A leucine on a helix of a bacterial DUF3997 domain-containing protein sits where the two chains of a designed antibody Fv meet, ringed by aromatic and aliphatic side chains.

The target: MFINRKGLKISVLMALMLLLAGCGPSDERLVGPYLLAHIDSQKDMYLCYELPEGNCVGRIQKTVFAVGWDERYIVAKRHPDNDRKIVQYFFLEMEKDSVTGPMTEESFHQHARLLGLPAFSKTIRQLE

The starting Fv: VH: EVQLVQSGAEVKKPGASVKVSCKASGYTFTDDYMHWVRQAPGQGLEWIGGISPKFGITFYRRKFQGRVTMTADTSTSTVYMELSSLRSEDTAVYYCARSSFDPIPFFYWGQGTLVTVSS VL: DVQVTQSPSSLSASVGDRVTITCRSSESLTLGSGTKYLSWYLHKPGKAPQLLIYEADNRASGVPDRFSGSGSGTDFTLTISSLQPEDFATYYCQQVYTGPLTFGQGTKVEIK

The two are predicted to dock like this:
Amino acid sequence: MFINRKGLKISVLMALMLLLAGCGPSDERLVGPYLLAHIDSQKDMYLCYELPEGNCVGRIQKTVFAVGWDERYIVAKRHPDNDRKIVQYFFLEMEKDSVTGPMTEESFHQHARLLGLPAFSKTIRQLE
Amino acid sequence: EVQLVQSGAEVKKPGASVKVSCKASGYTFTDDYMHWVRQAPGQGLEWIGGISPKFGITFYRRKFQGRVTMTADTSTSTVYMELSSLRSEDTAVYYCARSSFDPIPFFYWGQGTLVTVSS
Amino acid sequence: DVQVTQSPSSLSASVGDRVTITCRSSESLTLGSGTKYLSWYLHKPGKAPQLLIYEADNRASGVPDRFSGSGSGTDFTLTISSLQPEDFATYYCQQVYTGPLTFGQGTKVEIK
Repeated sequence: MFINRKGLKISVLMALMLLLAGCGPSDERLVGPYLLAHIDSQKDMYLCYELPEGNCVGRIQKTVFAVGWDERYIVAKRHPDNDRKIVQYFFLEMEKDSVTGPMTEESFHQHARLLGLPAFSKTIRQLE
Repeated sequence: EVQLVQSGAEVKKPGASVKVSCKASGYTFTDDYMHWVRQAPGQGLEWIGGISPKFGITFYRRKFQGRVTMTADTSTSTVYMELSSLRSEDTAVYYCARSSFDPIPFFYWGQGTLVTVSS
Repeated sequence: DVQVTQSPSSLSASVGDRVTITCRSSESLTLGSGTKYLSWYLHKPGKAPQLLIYEADNRASGVPDRFSGSGSGTDFTLTISSLQPEDFATYYCQQVYTGPLTFGQGTKVEIK
């Protein structure tokens, strides 16, 4: 809690700046502290970890266009540098908060077999 | 020609640790997976776990969790399996095996390393 | 964990016999694409195991055509059409569908 006369001014300004940014958070909670979010546009879609104070720290960089999850893992695909011809695969182990990747599709499928990774269950069609 | 050459036989006392090496040659991929399989006397093959050397990802069978550690040195194309808190039932021939690309068949095997655990 | 169970545990046979070994999985080993995640190995004392069959029905390079595999879902079969002297060994199936990559108990094929 940081409410005091000066803190209230700062808090109101930050809240106003968020409103004026016009970015409705498209934050979608996947599981626990992990969100699928973007800042300015959907082309900025990334996977992040929500801290207790509400900030979200990147885990898998833009542009994430598909994810899946279960109680242990999150899987993701992205286009690096907005290049839709390239697909990079990642997985995240939630207990360790650790990301593995980028990897090719073939390498990902081998890891998926060995680790029991979840299927992709959500695709953002306009980003695919 | 692909070869997997393992370190020599070991004799250990209960409670000790053993570290077995497996050196790959004739093969330059780092994307492959190295697995460890053992066979105790009179028993079948038992998968212990494996390592993806490129990513450092390890996969251990639950019964070995906490006692096994697998590591890789990509500069020497060598993987290691260390088994701690040894018991007499850990007496076995330990094999490394390299899976080919998809699917995951174990096409290449090391010659085996006999580990004997005795009082 | 996915378990695989072989039958029989052992058998006696003569050179020239047809031998059939079955492997049953606790879960389907067939992926939606039709890929079958089952392998067969031959193992002789003092030697490393040797891959015979992958994807249930594909012979590994250098494996004689008397070895064949079949099956899908949970039920798989290794067949040796005409047993040769070098085929007396222990045979293992292995599921490679998901970790842990479990082996069957083995089938020892002995000379009668």

All structures and binding changes here come from computation, with no laboratory measurement. Numbering is sequential along each chain; antibody residues carry VH or VL, and unlabelled residues are the target's.

That leucine is L114. CDR-H2 covers the neighbouring H111 and L115 and reaches F91 and T100 in the target's strands, while VL holds R113. Each design modifies the best so far, the incumbent.

## Design 1

VH F59W/D102R/I104L is predicted to bind much more weakly than the start. Originally, VH F59 and VH I104 rest against L114, and VH D102 makes a backbone hydrogen bond to E106. The variant has no reliable placement, so contacts cannot identify the cause.

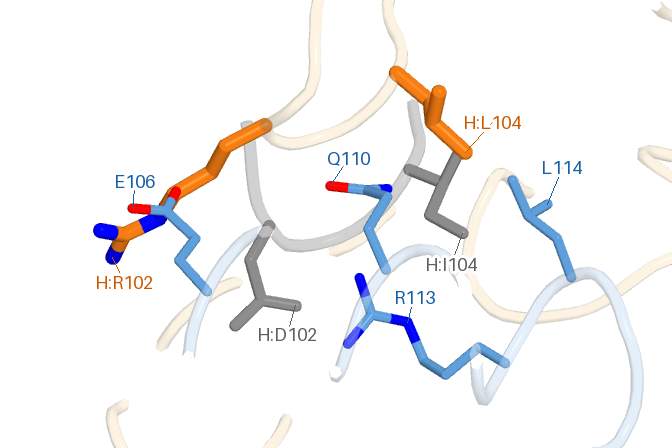
VH D102R/I104L beside E106, Q110, R113 and L114, with old side chains gray, new ones orange and target residues blue. In every panel, a dashed line is a polar contact in that particular model; the discussion ignores those that don't recur across predictions.

## Design 2

VH Y33F/D102S/I104L comes out ahead in the prediction and becomes the incumbent. In CDR-H1, VH F33 loses tyrosine's hydrogen bonds to H111 and the S107 backbone but still lies against Q110, H111 and L114. In CDR-H3, VH S102 gives up the E106 bond, while VH L104 adds Q110 to its L114 contact. Packing may outweigh the lost bonds, though no replacement can be credited alone.

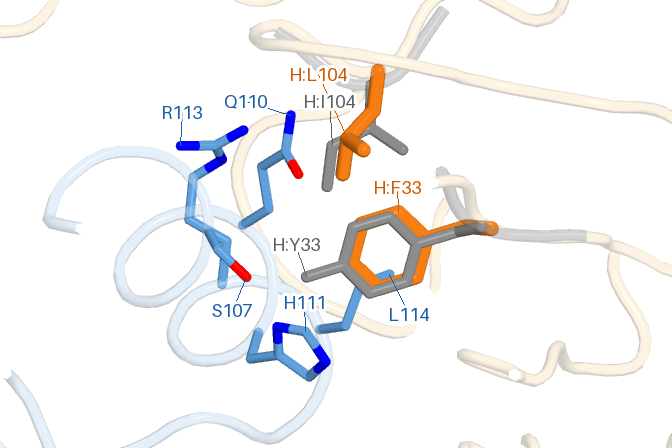
VH Y33F/I104L with S107, Q110, H111, R113 and L114.

## Design 3

VH F33K/S102Y with VL V96E is computed to be strongly unfavorable, with no trustworthy pose. VH S102 and VL V96 only graze the target in the incumbent, so a plausible problem is charged lysine replacing the ring beside L114.

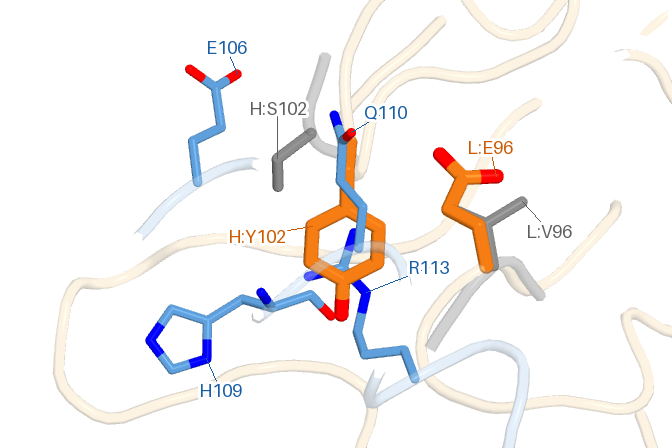
VH S102Y and VL V96E, laid onto the incumbent's pose, near E106, H109, Q110 and R113.

## Design 4

VH F55S/F59R is predicted to impair binding severely. Both rings belong to CDR-H2: VH F55 covers T100, M103 and H111, and VH F59 meets H111, L114 and L115. No dependable pose emerges, but small serine and charged arginine probably substitute poorly for this nonpolar packing.

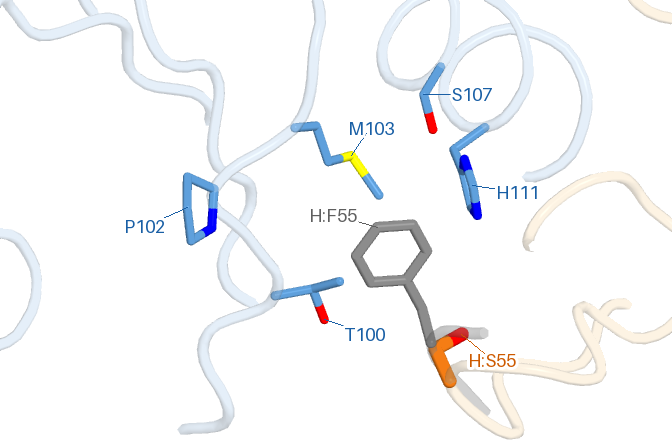
VH F55S, laid onto the incumbent's pose, near T100, M103 and H111.

## Design 5

VH F59Y/F101V with VL Y37F is predicted to be harmless but no better, so the incumbent stays. VH Y59 keeps both target leucines while losing H111, VH V101 remains peripheral, and VH D31 picks up S107. In CDR-L1, VL F37 still leans on R113, suggesting that the hydroxyl there is dispensable.

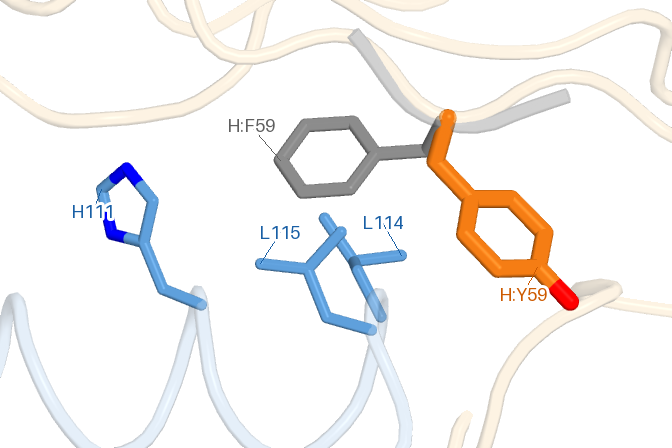
VH F59Y with H111, L114 and L115.

## Design 6

The prediction puts VH S52L/F101S/S102D behind the incumbent. VH L52 cannot make serine's hydrogen bond to H111, and both new CDR-H3 residues only brush the helix. The Fv shifts, gaining contacts with R72 and R113, but VH F33 leaves Q110 and VH F55 leaves M103 and H111. Leucine may be too bulky beside the histidine.

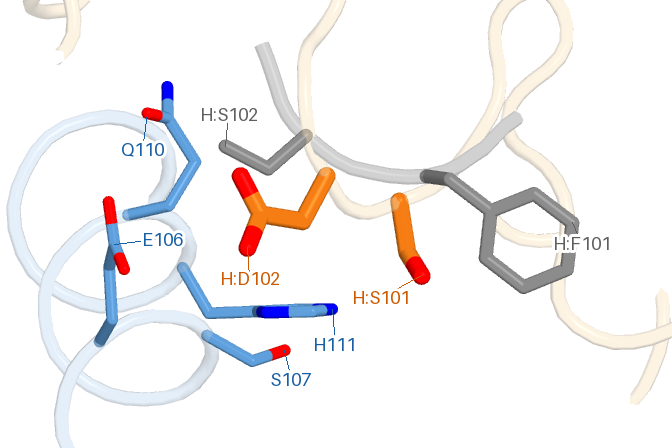
VH F101S/S102D near E106, S107, Q110 and H111, with the old binder laid onto the new pose.

## Design 7

VH F55H/L104D with VL Y37E is predicted to be very harmful. VH H55 retains T100 and M103 but loses H111. VH D104 trades packing against Q110 and L114 for a salt bridge to R113, which VL E37 hardly reaches, although VL L31 now meets it. The charge pair apparently cannot repay the lost packing.

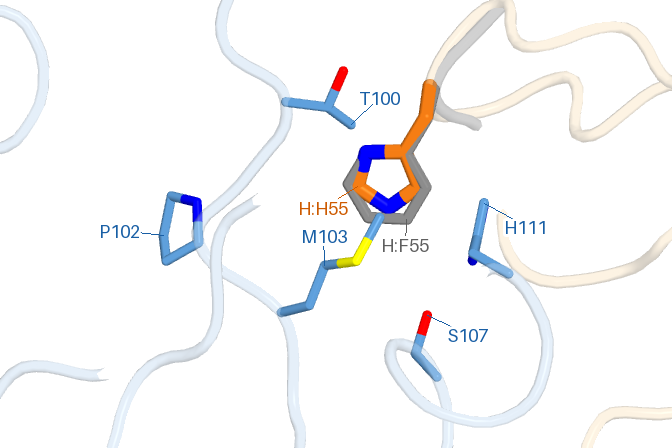
VH F55H with T100, M103 and H111.

## Design 8

With VH F55V and VL G99M, the Fv is predicted to bind far more weakly and cannot be placed with confidence. Valine may be too short to span T100, M103 and H111. Methionine could also crowd CDR-L3, where the glycine's backbone bonds to that of R113.

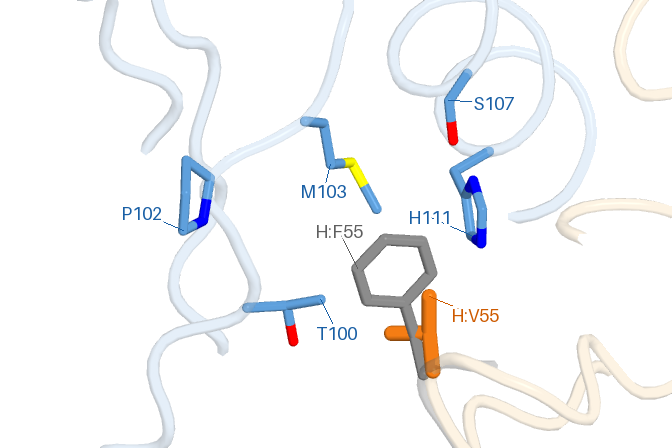
VH F55V, laid onto the incumbent's pose, near T100, M103 and H111.

## Design 9

VH F33I/F55V/I57F comes out far behind in the prediction. All the replaced residues touch H111, and VH I57 also fits against F91, T100 and L115. The new arrangement is uncertain, but since every replacement is hydrophobic, shape seems to matter as well as greasiness.

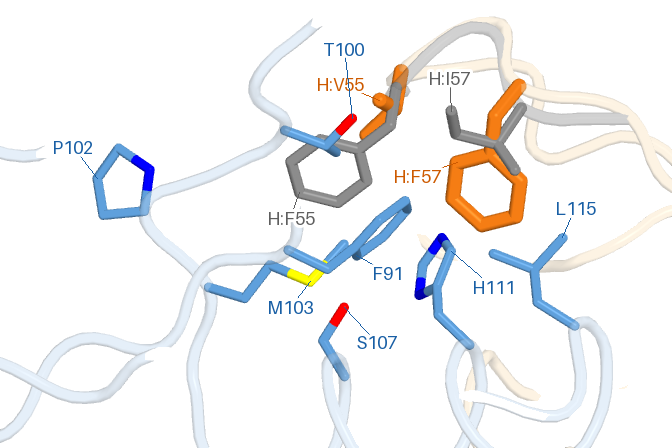
VH F55V/I57F, laid onto the incumbent's pose, near F91, T100, M103, H111 and L115.

## Design 10

VH P103D with VL S33D is predicted to improve binding and becomes the incumbent. The old proline only skims R113, and neither the serine nor the new aspartates hold a steady contact. Elsewhere, VH F101 settles against S107 and H111, while VH F59 loses H111 and L115, and VH L104 loses L114. Removing proline may let CDR-H3 rearrange, but the contacts do not clearly explain the gain.

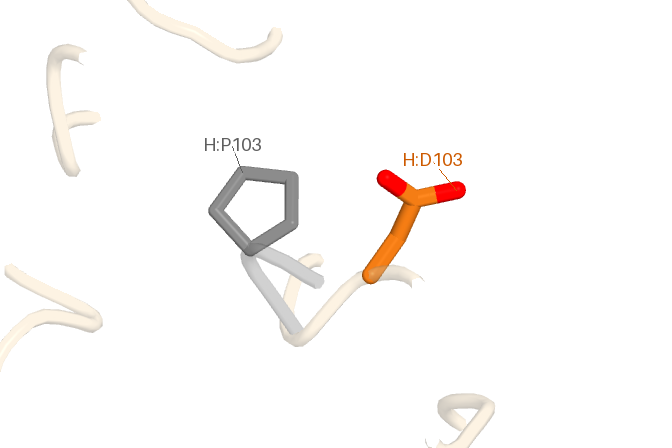
VH P103D, with the old binder laid onto the new pose and no target residue close enough to draw.

## Design 11

VH F33Y with VL G99S/L101S is computed to be highly unfavorable and yields no reliable pose. It restores a hydroxyl near H111, adds a side chain beside R113, and swaps a leucine touching L114 for a small polar residue. Uncovering L114 is a plausible cost, though not an isolated one.

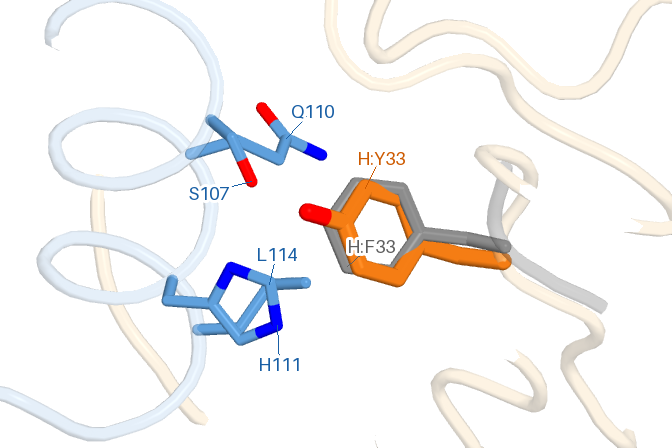
VH F33Y with S107, Q110, H111 and L114.

## Design 12

Pairing VH F55M with VL G99L is predicted to impair binding greatly. The Fv shifts: VH M55 moves to F91 and S98, and the backbone bond of VL L99 goes to L114 instead of R113. Despite new contacts elsewhere, VH F33 loses Q110 and H111, and VH S52 loses its H111 bond. This altered register appears to fit less well.

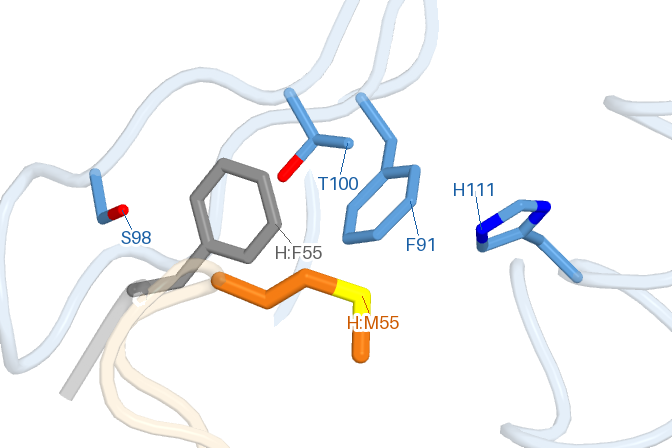
VH F55M near F91, S98, T100 and H111, with the old binder laid onto the new pose.

## Design 13

VL Y97V/G99S comes out level in the prediction, leaving the incumbent in place. Both positions keep their hydrogen bonds to R113, and VL S99 also touches L114. VL V96 gains a backbone bond to R113, while VH F101 loses H111. Because these CDR-L3 bonds use the backbone, they can presumably survive some side-chain changes.

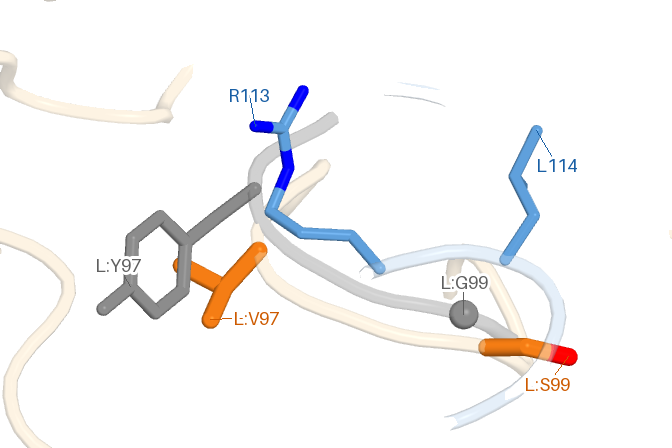
VL Y97V/G99S with R113 and L114.

## Design 14

VH F33T/F55Y with VL T98Q is predicted to be harmful. VH Y55 preserves the phenylalanine's contacts, but VH T33 only grazes Q110, H111 and L114. VL Q98 and VL Y97 lose their hydrogen bonds to R113, as VH F101 does to Q110. These losses are likelier causes than the added hydroxyl.

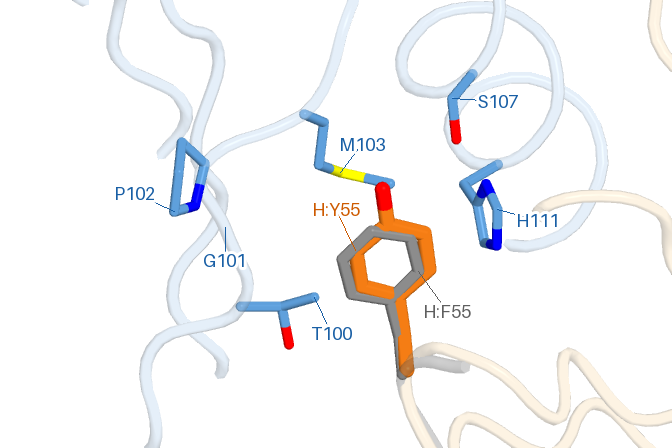
VH F55Y with T100, M103 and H111.

## Design 15

VH F33Y/I57L with VL D33S falls far behind in the prediction. VH Y33 bonds to H111, but VH S52 loses its hold there, and VL S33, like the aspartate, makes no steady contact. VH L57 keeps F91 and H111 while losing T100 and L115. New L114 contacts elsewhere apparently fail to offset the looser CDR-H2 fit.

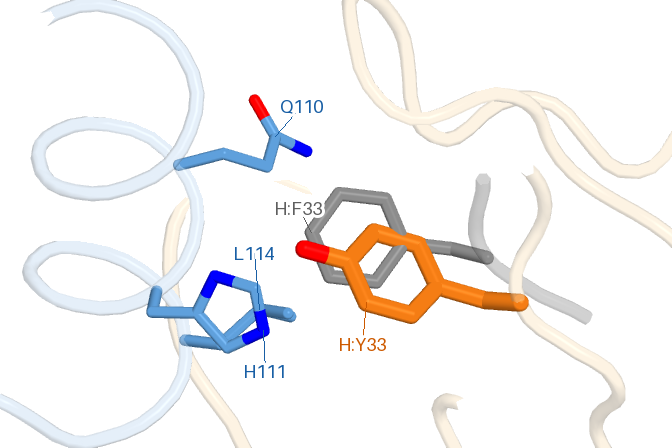
VH F33Y with Q110, H111 and L114.

## What the target wants

Design 10 is the overall best, carrying VH Y33F/D102S/P103D/I104L and VL S33D. It is predicted to bind much more tightly than the start, with moderate confidence in the modelled interface.

Its sequence: VH: EVQLVQSGAEVKKPGASVKVSCKASGYTFTDDFMHWVRQAPGQGLEWIGGISPKFGITFYRRKFQGRVTMTADTSTSTVYMELSSLRSEDTAVYYCARSSFSDLPFFYWGQGTLVTVSS VL: DVQVTQSPSSLSASVGDRVTITCRSSESLTLGDGTKYLSWYLHKPGKAPQLLIYEADNRASGVPDRFSGSGSGTDFTLTISSLQPEDFATYYCQQVYTGPLTFGQGTKVEIK

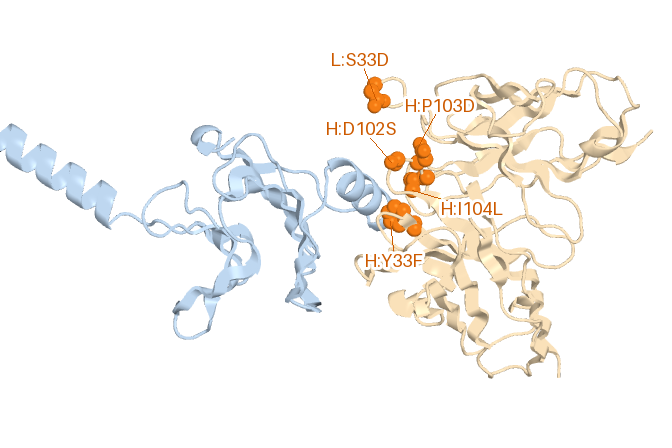
The final complex, with the target pale blue, the binder pale orange and side chains that differ from the start as orange spheres.

Replacements always come in groups here, so preferences at single positions remain inferences. The predictions favor a close-fitting, mostly hydrophobic surround for H111: phenylalanines at VH 33 and VH 55, isoleucine at VH 57, and a small hydrogen-bonding serine at VH 52. They favor covering L114 with an aromatic ring at VH 59 and leucine at VL 101, while VH F101 and VH L104 lie along the helix. R113 suits a ring at VL 37 and hydrogen bonds from VL 97 to VL 99, with threonine at VL 98 and glycine or serine at VL 99.

The predictions disfavor shrinking the rings at VH 33 and VH 55, putting charges at the packing positions, and adding bulk at VH 52 or VL 99. The aspartates they accept, at VH 103 and VL 33, sit outside steady contact with the target.